Researcher: The target is a bacterial Sm domain-containing protein: MLKKQTLFDDFLRGLLEENADVSIFLINGVRLQGWLDAFDDQVIILKGDLMQLVFRHAVSTVVPNKNVAIPELSKGARV

The starting binder is a nanobody: EVQLQASGGGFVQPGGSLRLSCAASGATLSTYAAGWFRQAPGKEREFVSAILGGGSTTHYYADSVKGRFTISRDNSKNTVYLQMNSLRAEDTATYYCAWMSDTGLVLAPIYWGQGTQVTVSS

The predicted pose of the binder on its target:
């Protein structure tokens, strides 16, 4: 099995290292809010008022709530 | 009323083993996911392992414990277990069990035990 580092993994790692507040939007439209505690290739641990294990396949979008020191994604990411 | 009783902690030498148990009473939780979390003094509670319910054998482990810890459950006893092998000093923590709702997208702890202490020291 090939293990592949992705830009998304780099993005998540940056959020984890900064203890950034994030919103995680699920594929069913639900928004979760908190900060990342850990992640691997199958789950993301989101901490807030509650601790939640979010399945990676269930994530639509991860949005930081404030500016964080994360390398910008390559071109095409923004207007 | 759901109550969780965690047990099996103790003092152990590095390289040793312990088996934690967490029995739920007050409801049948066979369709709930179950898991273990730990908290060392001065640190935030962190995820250790989870196992899905509904007869699933699907499980997850934090990277720090993969290959050393094994989660299992016995639905007839409404109990989840954590077999901890090759213990290290950094595994020292209070271990908490939780039963979690499972939406198919998220596992969310809703019942927590009071915890059992694991101390790994020579």
């Amino acid at each position: 099995m090939l293990k592949k580092q992705t830009l998304f993994d780099d993005f998540l790692r940056g959020l984890l290292e900064e203890n950034a507040d994030v919103s995680i939007f699920l594929i069913n439209g639900v928004r979760l809010q908190g900060w990342l505690d850990a992640f691997d290739d199958q789950v993301i641990i989101l901490k807030g008022d509650l601790m939640q294990l979010v399945f990676r396949h269930a994530v639509s979008t991860v949005v930081p709530n404030k500016n964080v020191a994360i390398p910008e994604l390559s071109k095409g990411a923004r207007v | 009323e759901v109550q969780l009783q965690a047990s099996g902690g103790g003092f152990v030498q590095p390289g040793g083993s312990l088996r934690l148990s967490c029995a739920a009473s007050g409801a049948t939780l066979s369709t709930y996911a179950a898991g273990w979390f730990r908290q060392a003094p001065g640190k935030e509670r962190e995820f250790v392992s989870a196992i899905l319910g509904g007869g699933s054998t699907t499980h997850y482990y934090a990277d720090s414990v993969k290959g050393r810890f094994t989660i299992s459950r016995d639905n007839s006893k409404n109990t989840v277990y954590l077999q901890m092998n090759s213990l290290r000093a950094e595994d020292t923590a209070t271990y908490y069990c939780a039963w979690m709702s499972d939406t198919g997208l998220v596992l969310a702890p809703i019942y927590w035990g009071q915890g059992t202490q694991v101390t790994v020291s020579s």

With residues numbered sequentially along each chain, how does it sit?

Modeller: Its CDR3 loop lies along a target strand, with binder L105 and L107 making backbone hydrogen bonds to target F55 and L53. Framework residues F37, F47 and Y60 cover a largely hydrophobic patch including target V43, I45, M51 and L53, while binder E44 and K66 form salt bridges with target K47 and D40. All structures and outcomes here come from computation, not measurement. Each mutant is compared with the reference, the best design so far.

Researcher: Binder L105 rests against target L26, I27, N28 and A58. How does L105R alter recognition?

Modeller: Predicted recognition worsens, and no reliable pose emerges. Arginine's charge probably suits this mostly nonpolar spot poorly.

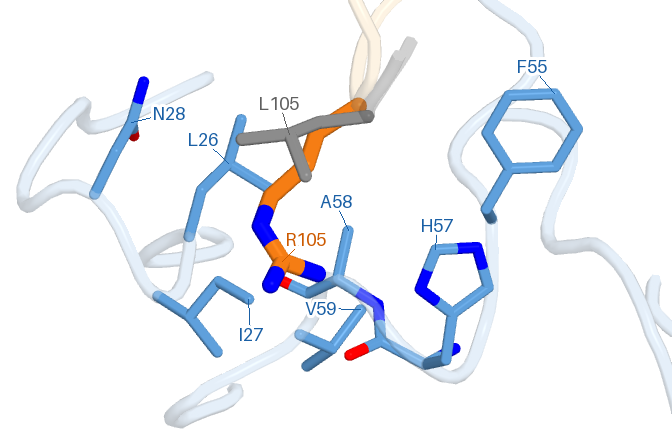
L105R laid onto the reference pose near target L26, I27, N28 and A58, with the old side chain gray, the new one orange and target residues blue. The close-ups each come from a single predicted structure, whose polar contacts are dashed; the text counts only contacts that most of the models share.

Researcher: Does L105W, in that same spot, disrupt association?

Modeller: Yes, predicted association weakens. Tryptophan keeps the backbone bond and most contacts but loses target L26, perhaps because its rigid rings cannot reach in as far.

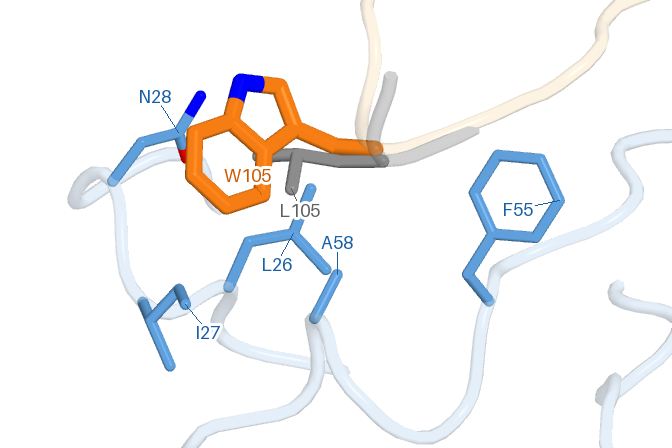
L105W with target L26, I27, N28, F55 and A58.

Researcher: Binder P109 only grazes target M51. Is P109N bad news for binding?

Modeller: Yes, very bad news in the prediction, with no dependable pose. So slight a contact hardly explains it; proline may instead hold the loop in shape.

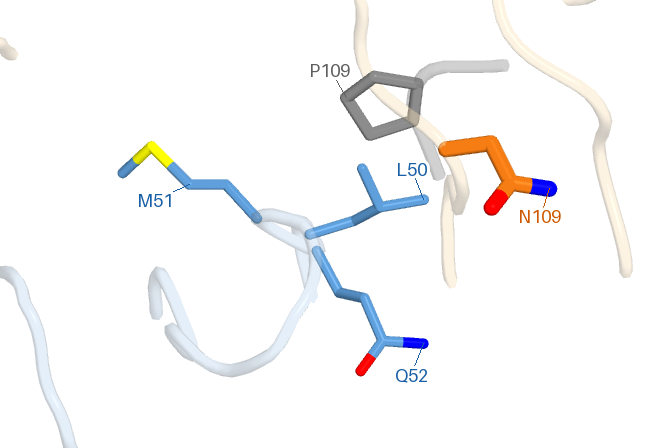
P109N with target L50, M51 and Q52.

Researcher: Binder L107 sits against target L53 and F55. How does binding shift, if at all, with L107I?

Modeller: Predicted binding shifts sharply downward, and the pose is uncertain. Isoleucine is just as hydrophobic, so its branch next to the backbone is the likely misfit.

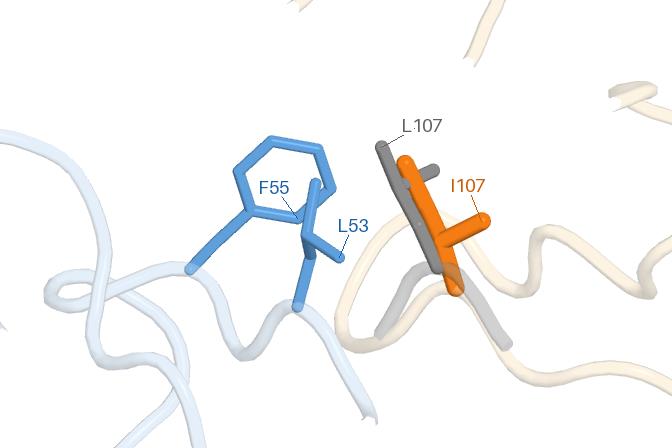
L107I with target L53 and F55.

Researcher: Back at binder P109, beside target M51, does P109V improve or spoil binding?

Modeller: It is expected to spoil it, though less than asparagine, and the placement is unclear. Valine may preserve some nonpolar character, but it lacks proline's backbone restraint.

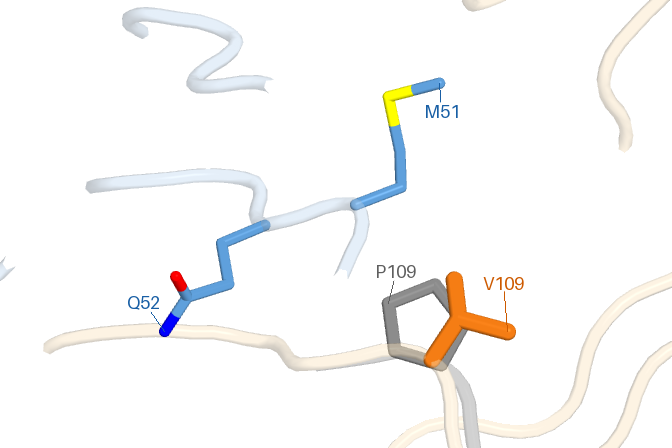
P109V with target M51 and Q52.

Researcher: Binder G104 brushes target F55 and H57. What does G104D do to recognition?

Modeller: Modelled recognition worsens, without a trustworthy pose. The loop may need a backbone bend that comes easily only to glycine.

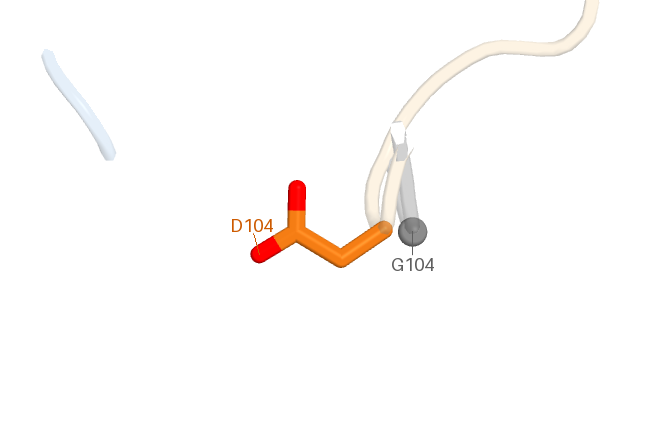
G104D, with no target residue close enough to draw.

Researcher: Does P109D, replacing the proline next to target M51, disrupt association?

Modeller: Yes, severely, according to the prediction, and no pose is convincing. Aspartate frees the backbone and puts a charge near methionine, both plausible costs.

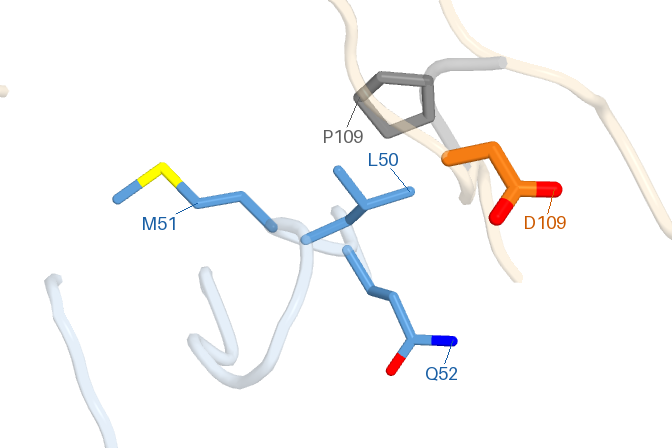
P109D with target L50, M51 and Q52.

Researcher: Binder D102 lightly touches target F55, as P109 does M51. Is D102W/P109F bad news?

Modeller: Yes, predicted binding is far poorer and the pose is unresolved. The swaps cannot be separated, though losing proline fits the earlier pattern.

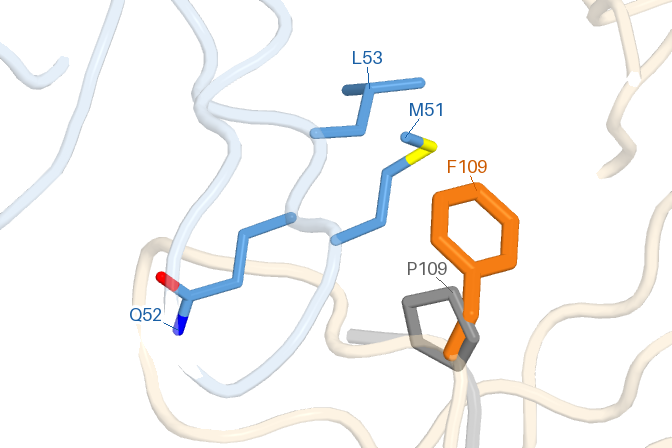
The P109F swap with target M51, Q52 and L53.

Researcher: Which way does binding shift with G104I, at the glycine skimming target F55 and H57?

Modeller: Steeply downward in the model, with no firm pose. Charged and hydrophobic replacements both lose, suggesting that having no side chain is what matters.

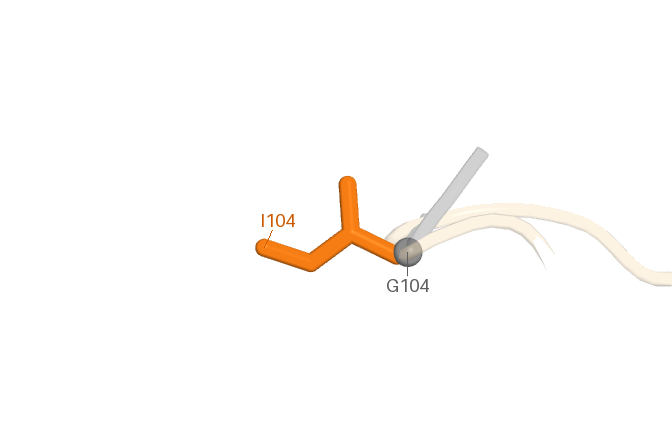
G104I, with no target residue near enough to show.

Researcher: Does L107V, at the leucine against target L53 and F55, improve or spoil binding?

Modeller: It spoils predicted binding badly and leaves the pose in doubt. Valine branches early like isoleucine, so this site seems to need leucine's shape.

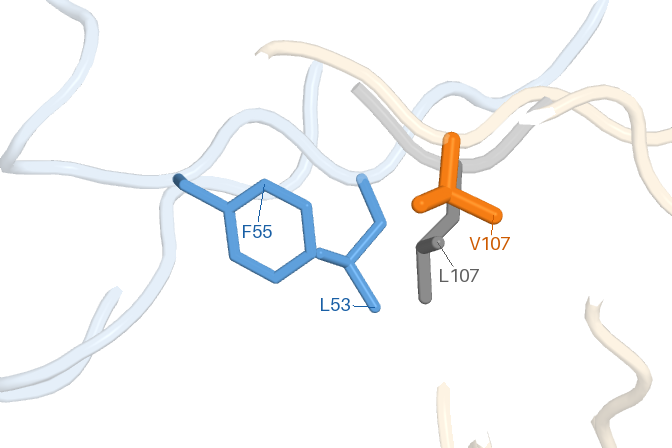
L107V with target L53 and F55.

Researcher: Binder A108 makes only glancing contact with target M51 and Q52. How does A108S alter recognition?

Modeller: Predicted recognition improves. Serine forms a hydrogen bond to target Q52, probably helping by adding a polar partner with little bulk. This mutant becomes the reference.

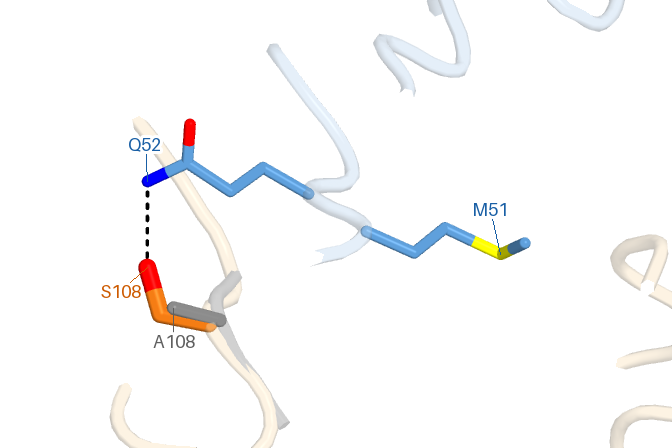
A108S with target M51 and Q52.

Researcher: Binder V106 touches target Q52 and V54, and L107 bonds to the backbone of target L53. Does V106L/L107P disrupt association?

Modeller: Yes, computed association drops greatly, with no reliable pose. Proline lacks the amide hydrogen used in strand pairing, making it the likelier culprit, though two swaps are involved.

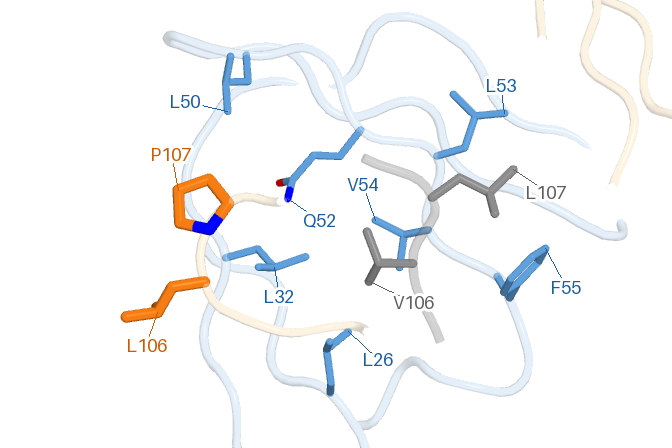
V106L/L107P laid onto the reference pose near target L32, Q52, L53, V54 and F55.

Researcher: Binder S108 now hydrogen-bonds to target Q52. Is S108Y bad news?

Modeller: Yes, very bad news for predicted binding. Tyrosine still bonds to Q52 and also leans on it, so the contacts do not explain the loss. Its bulk may be the trouble.

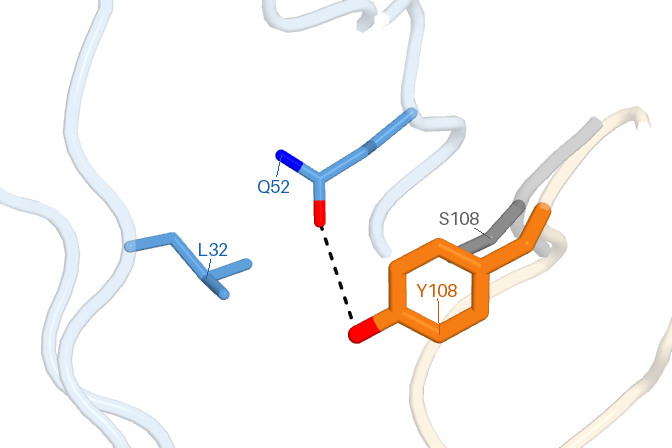
S108Y with target L32 and Q52.

Researcher: Binder L52, in CDR2, just reaches target F55, while V106 meets target Q52 and V54. How does binding shift with L52W/V106L?

Modeller: Predicted binding shifts upward. Binder W52 lies against target L53 and F55, and L106 keeps V54 while trading Q52 for L32. The framework contacts rearrange too: binder Y60 moves from target Q42 and F55 to I45 and L53, and binder F37 leaves L53. Fuller hydrophobic coverage probably helps, though neither swap can be credited alone. Both enter the reference.

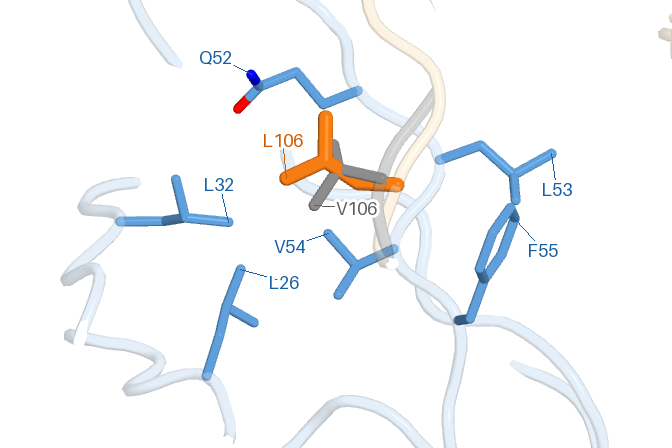
The V106L swap with target L26, L32, Q52 and V54.

Researcher: Binder L106 now covers target L32 and V54, with L107 on L53 and F55. Does L106T/L107V improve or spoil binding?

Modeller: It is predicted to spoil it greatly. The backbone bond survives, but T106 loses target L32 and V107 no longer nestles against L53. Both side chains are probably too short.

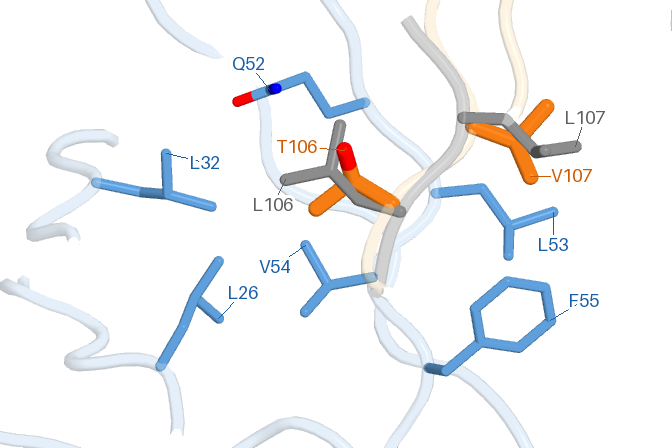
L106T/L107V with target L32, L53, V54 and F55.

Researcher: What does L106P, at the leucine over target L32 and V54, do to recognition?

Modeller: Modelled recognition is much worse, and no clear pose remains. Proline between two backbone-bonded residues probably distorts the pairing.

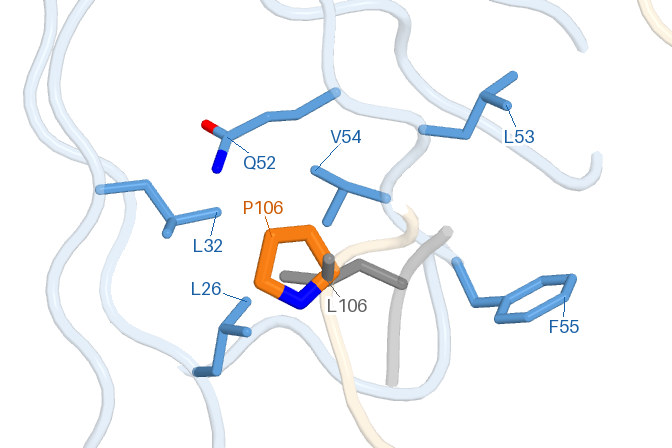
L106P with target L32, Q52, V54 and F55.

Researcher: Binder G55 and T58 have no lasting target contact, D102 grazes target F55, and L105 meets target L26, I27, N28 and A58. Does G55D/T58S/D102N/L105M disrupt association?

Modeller: No, predicted association is promoted, and all four swaps join the reference. M105 keeps leucine's contacts and backbone bond, N102 still grazes F55, and the CDR2 pair stays clear. Binder L106 picks up target Q52, while binder E44 packs less against target K47. Slender, flexible methionine may fit well, but the contacts do not reveal which swap helps.

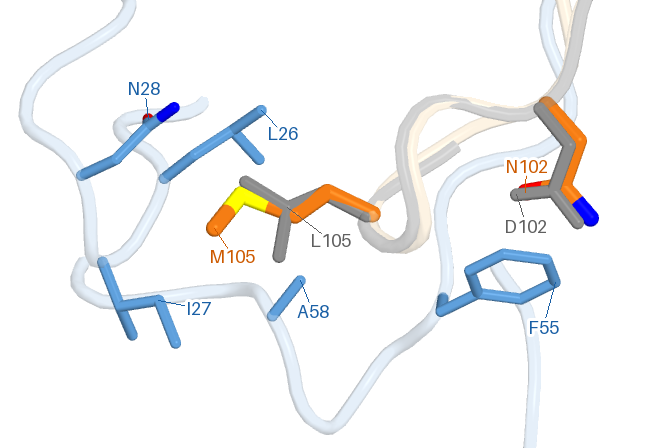
L105M and D102N with target L26, I27, N28, F55 and A58.

Researcher: Binder N102 brushes target F55, and S108 bonds to target Q52. Is N102L/S108A bad news?

Modeller: Yes, expected binding falls a long way, with no settled pose. Alanine gives up the hydroxyl that helped earlier, although L102 may share the blame.

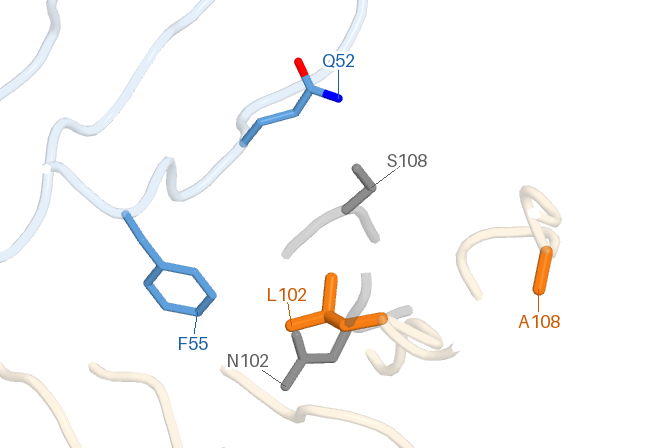
N102L/S108A laid onto the reference pose near target Q52 and F55.

Researcher: How does binding shift with S108L, replacing the serine bonded to target Q52?

Modeller: Far downward, in the prediction. Leucine touches Q52 without the hydrogen bond, and binder L106 loses its own contact there. Together with alanine and tyrosine, this suggests the position needs to be both small and polar.

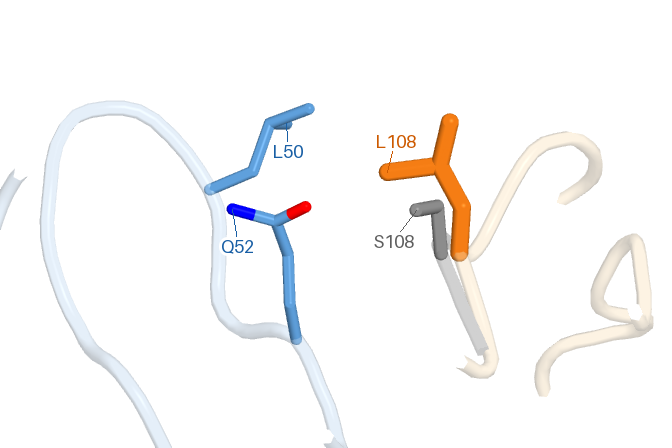
S108L with target L50 and Q52.

Researcher: Which design is best overall?

Modeller: The one carrying L52W/G55D/T58S/D102N/L105M/V106L/A108S: EVQLQASGGGFVQPGGSLRLSCAASGATLSTYAAGWFRQAPGKEREFVSAIWGGDSTSHYYADSVKGRFTISRDNSKNTVYLQMNSLRAEDTATYYCAWMSNTGMLLSPIYWGQGTQVTVSS

Its predicted binding is far better than that of the start, though confidence in the modelled interface is only moderate.

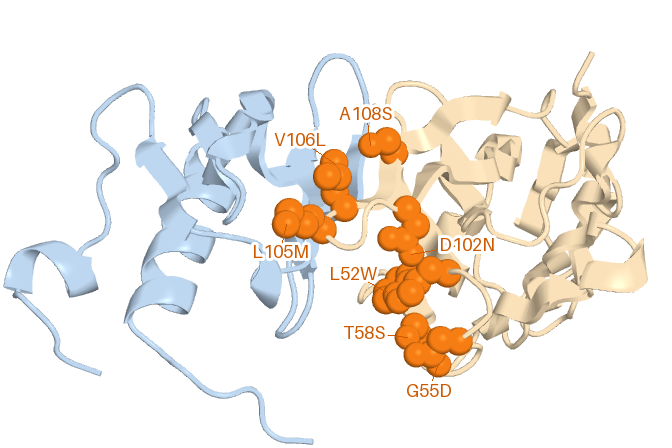
The final complex, target pale blue and binder pale orange, with side chains that differ from the start as orange spheres.

Researcher: What does this target want from a binder?

Modeller: The predictions favor CDR3 pairing with the target strand at L53 and F55, through the backbone of binder positions 107 and 105. They favor leucine at 107, a small hydrogen-bonding serine at 108 facing target Q52, and methionine or leucine at 105 against target L26, I27, N28 and A58. Leucine at 106, reaching target L32 and V54, is favored together with tryptophan at 52 over target L53 and F55.

Around that core, binder F37, F47 and Y60 cover the hydrophobic patch, and E44 and K66 keep their salt bridges, though no mutant tests them. The predictions argue against replacing G104 or P109, which seem to shape the loop despite little contact. They also disfavor proline within the paired stretch, isoleucine or valine at 107, arginine or tryptophan at 105, and bulk at 108.